# A Lone Lysine among Acids: Antibody Designs against a SpoIIAA-like Protein

Let me begin with one lysine. It is the only positively charged residue in a patch of the target that also holds five acids, so any binder landing here has to satisfy a mostly negative surface with a single positive spot in it. The target is a SpoIIAA-like protein from Comamonas, and the binder is an antibody Fv, a heavy and a light variable domain. Everything I describe, structures and binding outcomes alike, is computed; none of it has been measured.

Target sequence: MTCDLQRWPLVRSVYDQAMDLQHYSSQLDNWALWLARKEPFALLRIYRSAAALQHPEGSAPLAKAWLQNTVPRLKGAVMAMATVVPASEYETLKQFPAGKLLGINAELFVEEAEAMDWLTAQMAAYAAQH

Starting binder, heavy then light chain: VH: QVQLTESGPGLVAPSQSLSITCTVSGFSLTDYNVHWVRQPPGKGLEWLVVIFSDGYTKYNSALKSRLSISKDNSKSQVFLKMNSLQTDDTAMYYCARLGASGYWGQGTTLTVSS VL: DIELTQSPATLSVTPGDSVSLSCRASQSVNNRLHWYQQKSHESPRLLIKYASTLMSGIPSRFSGSGSGTDFTLSINSVETEDFGMYFCQQNYDLKATFGGGTKLEIK

The two are predicted to dock like this:
């Protein structure tokens, strides 16, 4: 797992392998760091394997607590979120759209270049409205 | 310098099989998906199949029983096979990087004629 | 499978006219709808991605709008180089479904 903030307000996160519970918790904590900047940001999340999408045993209570604490803070903070997944996982994940769950502008992709193009357009549209 | 180049047999008899190769340069097949699209003379574009960077595939449902796609990442080649050709399979055949990129080969013509 | 229906099939205009081309999807494709131009004996050329984002190098007289199931390509003041075929294409289901096309021709 790597997280790149050098192109802020673009946050780029890459997930190569399955996470244990500790790494999963740290990933959730990164959202607090991004939100603490008090500046709208865009998020590009890249999952390079089906294993990287797996939730570790014991993660459900952490995810529930994170949603309760974090979702109310996302409005006006997240310009857009693009998520890149293996093509084999796309149809399953599309049925559970993260944007609806989080109340944010989000889309699912199977190609990083397409996700980045979409995200760039969403950031430009956001800037034009604000 | 993204390039895609199709090569195929040109003329094939009915009931036989088509094999077309797409050779790509300027990008890796492990990073990008490649589609096949055909266009009969004077008609619209018909999508056939995609092979994704991870090797997953999706097919046009109407043609799925006659199509197969594969690739060799190290040779930068994508292979299309179509069985049981008929005269209405006569078309220009393109390989392309679609979606937001829009890179197309120049196409290769297939004529199915006795 | 998702179907795209383009209308009209043919649009005959004089240079300088403004036109709108319609694309309707059989189910929502969100904004995963793209527009291509194809001139005789050429490969298709991407004009607009994600319903409304103009590709680099495409004249600003082209614009796109819509989301979900109803999409429009607009050409403000058609020029002679604009005549040809126009196709919409969606990739929401990871297939590259094309509409039947609209032919833009000189009156």
């Amino acid at each position: 797992m790597t997280c790149d903030l050098q192109r802020w307000p673009l946050v780029r996160s890459v997930y190569d392998q399955a996470m244990d519970l500790q790494h999963y918790s740290s990933q959730l904590d990164n959202w607090a760091l991004w939100l603490a900047r008090k500046e709208p940001f865009a998020l590009l999340r890249i999952y390079r394997s089906a294993a990287a999408l797996q939730h570790p045993e014991g993660s459900a209570p952490l995810a529930k607590a994170w949603l309760q604490n974090t979702v109310p803070r996302l409005k006006g903070a997240v310009m857009a979120m693009a998520t890149v997944v293996p093509a084999s996982e796309y149809e399953t994940l599309k049925q559970f759209p993260a944007g609806k769950l989080l109340g944010i502008n989000a889309e699912l992709f199977v190609e990083e270049a397409e996700a980045m193009d979409w995200l760039t357009a969403q950031m430009a549209a956001y800037a034009a409205q604000h | 310098q993204v390039q895609l180049t199709e090569s195929g047999p040109g003329l094939v008899a009915p009931s036989q099989s088509l094999s077309i190769t797409c050779t790509v340069s300027g990008f890796s097949l492990t990073d990008y998906n490649v589609h096949w699209v055909r266009q009969p003379p004077g008609k619209g574009l018909e999508w056939l199949v995609v092979i994704f960077s991870d090797g997953y595939t999706k097919y046009n449902s109407a043609l799925k029983s006659r199509l197969s796609i594969s690739k060799d990442n190290s040779k930068s080649q994508v292979f299309l096979k179509m069985n049981s050709l008929q005269t209405d399979d006569t078309a220009m055949y393109y390989c392309a990087r679609l979606g937001a990129s829009g890179y197309w080969g120049q196409g290769t013509t297939l004529t199915v004629s006795s | 499978d998702i179907e795209l229906t383009q209308s009209p099939a043919t649009l005959s205009v004089t240079p300088g006219d403004s036109v709108s081309l319609s694309c309707r999807a059989s189910q929502s494709v969100n904004n995963r709808l793209h527009w291509y131009q194809q001139k005789s004996h050429e490969s298709p050329r991407l004009l607009i991605k994600y319903a409304s984002t103009l590709m680099s190098g495409i004249p600003s007289r082209f614009s796109g709008s819509g989301s979900g199931t109803d999409f429009t390509l607009s050409i403000n003041s058609v020029e002679t180089e604009d005549f040809g075929m126009y196709f919409c294409q969606q990739n929401y289901d990871l297939k590259a479904t094309f509409g039947g096309g609209t032919k833009l021709e000189i009156k």

Binder residues carry the prefix H: or L:, numbered straight along each chain; target residues carry no prefix. Our lysine is K94, and the acids are E91, E107, E111, E114 and D117. Hydrophobic and aromatic residues sit among them: A87, Y90, F109, V110, W118.

In the starting design, L:R32 forms salt bridges with E107 and E114, and L:K49 forms one with D117. L:Y50 packs on F109 and W118, L:Y92 lies on K94, and H:F52 covers A87 and V110. Each design below is compared with the best one so far, which I call the working design.

## 1. D to S at position L:93

This position is in CDR-L3, near E91 and K94. Once D becomes S here, the binder is predicted to grip the target far more tightly than the starting design does, so the substitution is carried forward.

The local contacts don't account for that: both side chains touch E91 and K94 only marginally. Elsewhere, H:N33 gains two hydrogen bonds to E111, one from its backbone, and L:Y50 gains one to the backbone of W118. The salt bridge from H:K58 to E91 disappears, as does the packing of H:A100 on D117. One plausible reason for the gain is charge, since the substitution takes an acid away from an acidic surface.

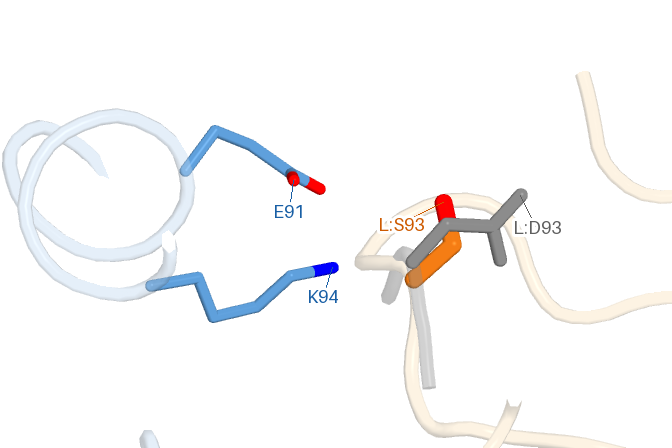
Close-up of D to S at position L:93, old side chain in gray and new one in orange, with the target's E91 and K94 in blue. In every panel, a dashed line is a polar contact in that particular model; the discussion ignores those that don't recur across predictions.

## 2. F to V at position H:52, with A to P at position H:100

The first substitution is in CDR-H2, the second in CDR-H3. Per the model, the pair probably boosts affinity for the target, by a clear margin, and both become part of the working design.

H:V52 still packs on A87 and V110, as the larger phenylalanine did. H:P100 now packs on E114, where the alanine made only slight contact with E114 and D117. Around them, H:D54 picks up a hydrogen bond to the backbone of A87, and L:R32 picks up one to Y90. H:N33 keeps its backbone bond to E111 but loses the other. Proline's extra bulk over alanine may help at H:100, but the two changes arrive together and can't be credited separately.

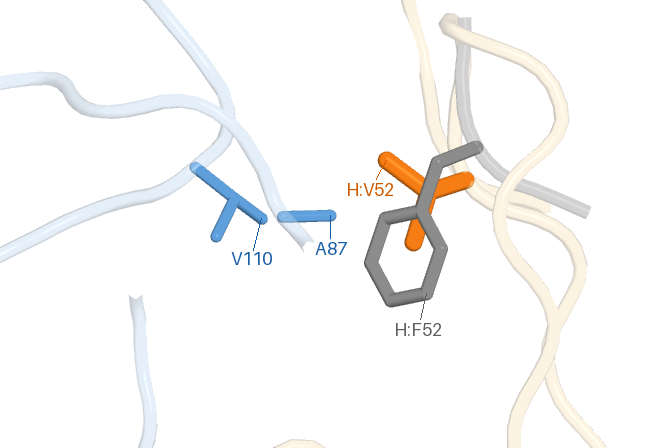
Close-up of F to V at position H:52, with the target's A87 and V110.

## 3. D to E at position H:54, with Y to W at position L:92

Here an acid in CDR-H2 gets longer and an aromatic in CDR-L3 gets larger. Carrying both, the complex with the target appears far less stable than the working design in the model, and neither is kept.

The puzzle is that both positions hold their contacts. H:E54 still bonds to the backbone of A87. L:W92 still makes backbone hydrogen bonds to Y90 and K94 and still packs on K94. The losses are among the neighbors: H:Y32 comes off E111, L:N31 loses its hydrogen bond to W118, and L:R32 no longer packs on E107. Both new side chains are bigger, so crowding is a possible cause, but the contacts don't prove it.

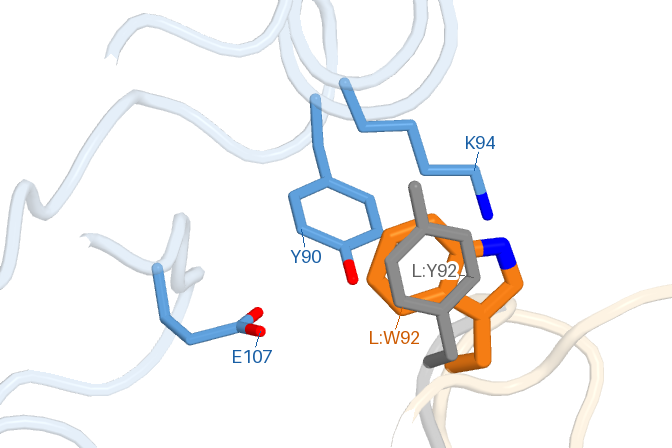
Close-up of Y to W at position L:92, with the target's Y90, K94 and E107.

## 4. K to A at position H:58, with Y to K at position L:92

Once these two are made, the binder is expected to grip the target about as tightly as the working design does. The working design stays as it was.

H:K58, in CDR-H2, has had no steady target contact since its salt bridge went, and alanine has none either. At L:92 the backbone bonds to Y90 and K94 survive. What changes is the side chain's job: tyrosine packs on K94, while lysine forms a salt bridge with E107. The hydrogen bond from L:R32 to Y90 is lost. Perhaps the new charge pair roughly pays for the lost packing.

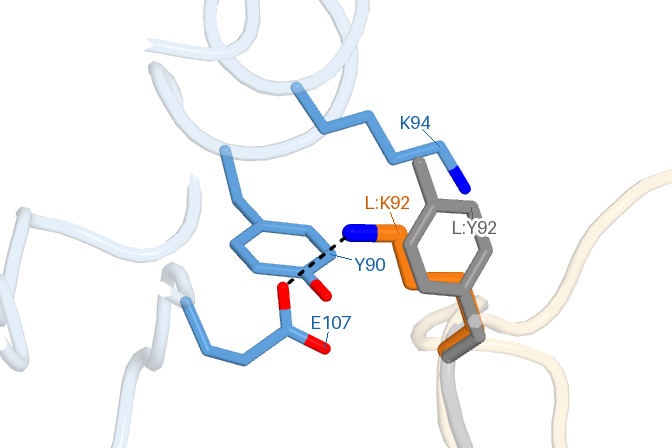
Close-up of Y to K at position L:92, with the target's Y90, K94 and E107.

## 5. Y to I at position H:56, with P to R at position H:100

Per the model, this pair probably lowers affinity for the target, and by a lot. Both are dropped.

H:Y56, in CDR-H2, packs on A87 and S88; isoleucine keeps only A87. H:R100 actually touches more than proline does, packing on A113, E114 and D117, yet no salt bridge to either acid appears. Meanwhile H:Y32 loses E111, H:D54 loses the backbone of A87, and L:R32 loses Y90. A long, flexible arginine that finds no charge partner may be a poor trade for a compact proline, though the isoleucine could be just as much to blame.

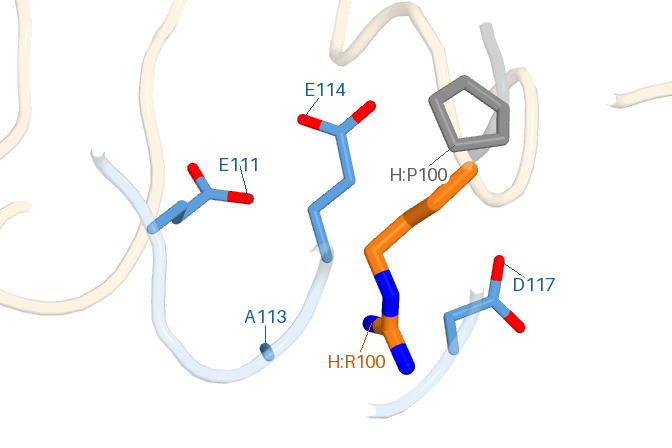
Close-up of P to R at position H:100, with the target's E111, A113, E114 and D117.

## 6. Y to R at position L:92

This substitution comes alone, so it is easier to read. Carrying it, the complex is predicted to be as stable as the working design, which stays unchanged.

The backbone bonds to Y90 and K94 hold once more. Tyrosine's packing on K94 goes, and arginine's side chain makes a hydrogen bond to the backbone of K94 instead. It seems that one polar contact can stand in for the lost aromatic one.

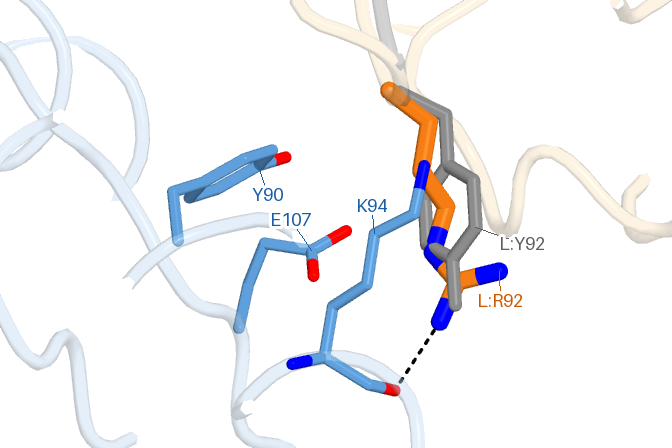
Close-up of Y to R at position L:92, with the target's Y90, K94 and E107.

## 7. V to F at position H:52, with Y to T at position L:92

The first substitution restores the starting residue at H:52; the second puts a short side chain at L:92. Once both are made, the binder is predicted to grip the target far more loosely than the working design does, and neither is kept.

H:F52 packs on A87 and V110 just as valine does. L:T92 keeps its backbone bond to Y90 but loses both the bond to K94 and the packing on it. L:Y50 also gives up hydrogen bonds to D117 and to the backbone of W118. Threonine is probably too small to cover K94, but the phenylalanine may share the blame.

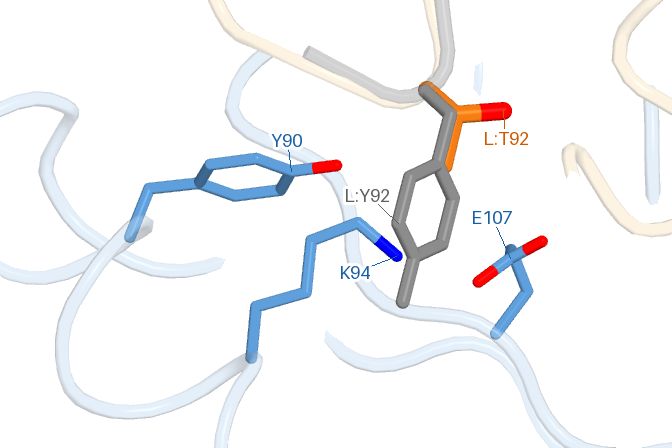
Close-up of Y to T at position L:92, with the target's Y90, K94 and E107.

## 8. N to S at position H:33, with S to G at position H:101

These sit in CDR-H1 and CDR-H3. Per the model, the pair probably boosts affinity for the target, again by a clear margin, and both join the working design.

H:S33 keeps the backbone bond to E111 and adds a second hydrogen bond to it. Nearby, H:S53 gains two bonds to E111, one from its backbone, and packs on it. H:101 has no steady target contact before or after. The costs are H:Y32's packing on E111 and L:R32's bond to Y90. Small polar side chains seem to suit the acid E111, though the glycine's share is unknown.

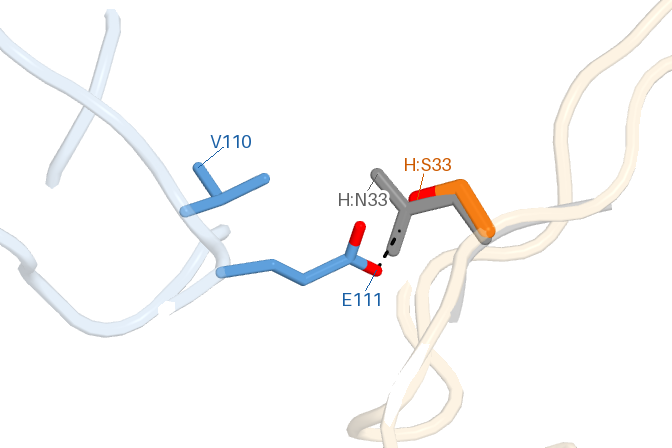
Close-up of N to S at position H:33, with the target's V110 and E111.

## 9. G to A at position H:99, with R to S at position L:32

Carrying this pair, from CDR-H3 and CDR-L1, the complex appears far less stable than the working design in the model. Both are dropped.

H:G99 only grazes E111 and E114, and alanine loses even that. L:R32 has much more to lose: salt bridges with E107 and E114, a hydrogen bond to the backbone of L108, and packing on E107 and F109. Serine keeps a faint touch on E107. A short, neutral side chain can't replace those charge pairs, which is the likelier reason for the drop, although the pair is never split.

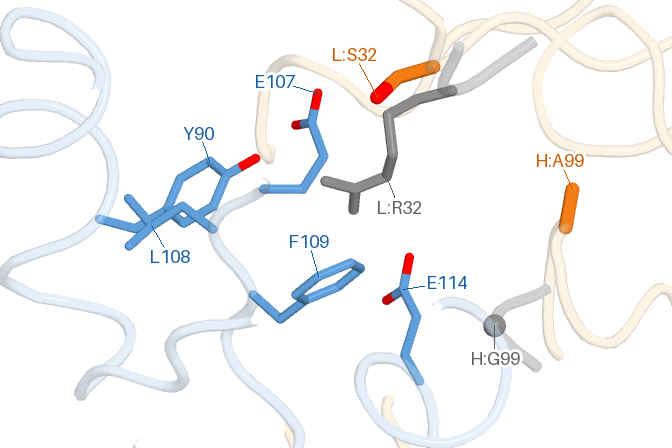
Close-up of R to S at position L:32 and G to A at position H:99, with the target's Y90, E107, L108, F109 and E114.

## 10. S to F at position H:53, with Y to W at position L:50

Both positions, in CDR-H2 and CDR-L2, receive large aromatics. Once they do, the binder is expected to grip the target about as tightly as the working design does, and the working design stands.

H:F53 still packs on E111 but loses both hydrogen bonds to it. L:W50 keeps its bond to D117 and its packing on W118, and trades D117 and A121 as packing partners for F109 and E114. L:R32 loses its salt bridge with E114 and bonds to Y90, with its charge now near that of K94. Added aromatic contact may offset lost polar contact here.

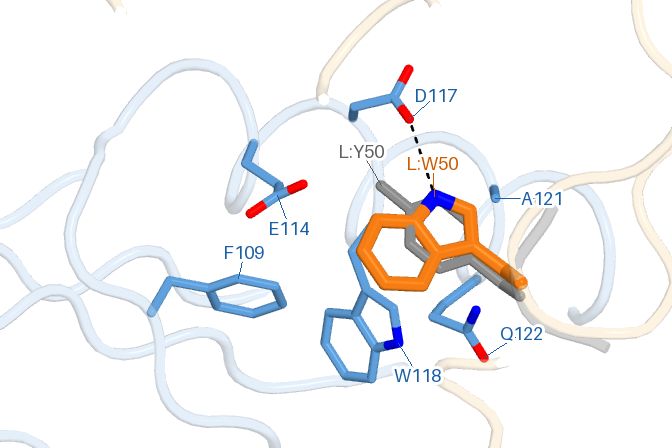
Close-up of Y to W at position L:50, with the target's F109, E114, D117, W118, A121 and Q122.

## 11. L to I at position L:94

Per the model, this lone substitution in CDR-L3 probably does not alter affinity for the target. The working design is kept.

Leucine packs on Y90 and V110. Isoleucine holds Y90, lets V110 go, and gains a backbone hydrogen bond to E91. The two side chains are alike in size and greasiness, so a small effect is unsurprising.

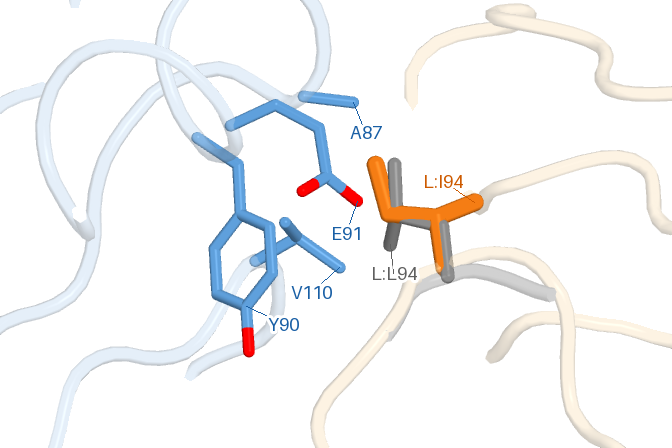
Close-up of L to I at position L:94, with the target's A87, Y90, E91 and V110.

## 12. S to K at position H:53, with K to Y at position L:49

One lysine arrives in CDR-H2 while another leaves the light-chain framework. Carrying both, the complex is predicted to be less stable than the working design, and neither is kept.

H:K53 packs on E111 but loses serine's two hydrogen bonds, and no salt bridge replaces them. L:Y49 has no steady contact, so the salt bridge to D117 is gone. L:Y50 also swaps its contacts with D117 for a hydrogen bond to E114. Losing a positive charge opposite D117 probably hurts, but the change at H:53 may contribute.

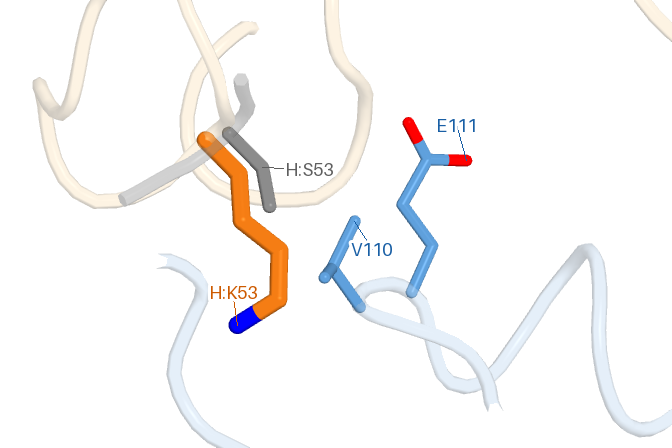
Close-up of S to K at position H:53, with the target's V110 and E111.

## 13. Y to E at position L:50, with L to R at position L:94

Once these are made, the binder is predicted to grip the target more loosely than the working design does. Both are dropped.

L:R94 keeps leucine's packing on Y90 and V110 and adds a backbone bond to E91. L:E50 still packs on W118, but it loses the hydrogen bond to D117 and the packing on D117 and A121. Its negative charge now sits close to that of D117, and repulsion between them is the likely problem.

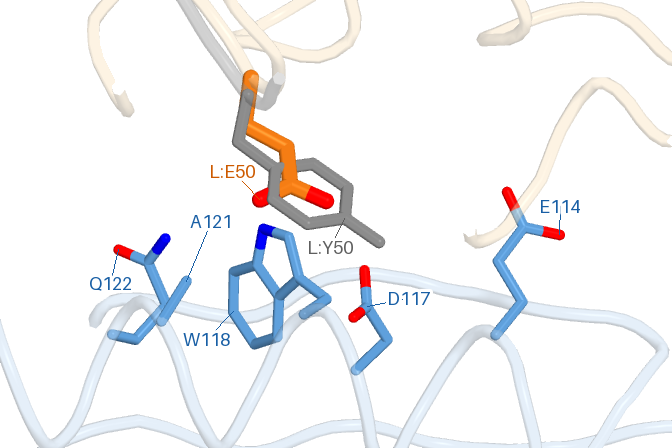
Close-up of Y to E at position L:50, with the target's E114, D117, W118, A121 and Q122.

## 14. D to S at position H:54, with L to F at position L:94

Per the model, this pair probably does not alter affinity for the target, and the working design remains.

H:S54 barely reaches A87, so aspartate's bond to that backbone is lost. L:F94 spreads over A87, Y90, E91 and V110. In exchange, H:V52 loses A87 and V110, and H:Y56 loses S88. The larger aromatic surface may simply replace what its neighbors give up.

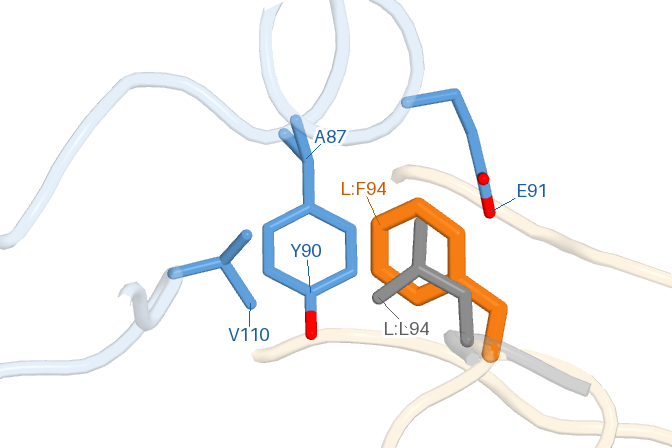
Close-up of L to F at position L:94, with the target's A87, Y90, E91 and V110.

## The best design and what the site wants

The best design overall is the one from design 8. It carries S at L:93, V at H:52, P at H:100, S at H:33 and G at H:101, and it is predicted to bind far better than the start.

Final binder, heavy then light chain: VH: QVQLTESGPGLVAPSQSLSITCTVSGFSLTDYSVHWVRQPPGKGLEWLVVIVSDGYTKYNSALKSRLSISKDNSKSQVFLKMNSLQTDDTAMYYCARLGPGGYWGQGTTLTVSS VL: DIELTQSPATLSVTPGDSVSLSCRASQSVNNRLHWYQQKSHESPRLLIKYASTLMSGIPSRFSGSGSGTDFTLSINSVETEDFGMYFCQQNYSLKATFGGGTKLEIK

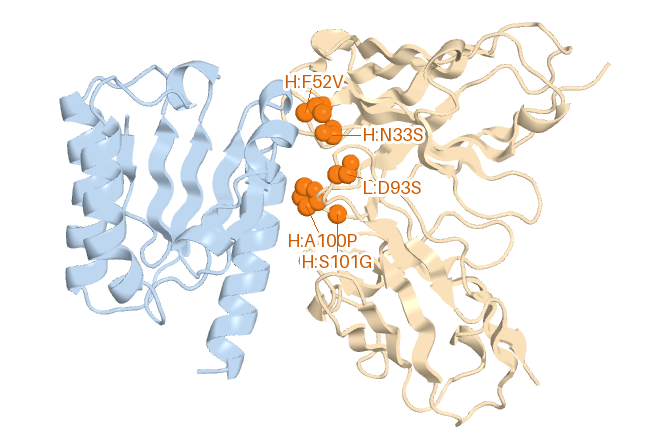
The whole final complex, target in pale blue and binder in pale orange, with the side chains that differ from the start as orange spheres.

So what do the predictions favor? First, positive charge facing the acids: arginine at L:32 for E107 and E114, and lysine at L:49 for D117. Both replacements look costly, though each was tested alongside another change. Avoid adding acid near this surface: losing one at L:93 helps, and gaining one at L:50 coincides with a loss.

At L:50, an aromatic that packs on W118 and bonds to D117 does well, whether tyrosine or tryptophan. Around E111, small polar serines at H:33 and H:53 are a good choice, though phenylalanine at H:53 is tolerated in company.

At L:92, tyrosine, lysine and arginine all appear to work; threonine and tryptophan appear only in pairs that fare badly. L:94 accepts leucine or isoleucine, and probably phenylalanine, against Y90. At H:52 and H:100, compact valine and proline are the safer picks, with their separate shares still unsettled.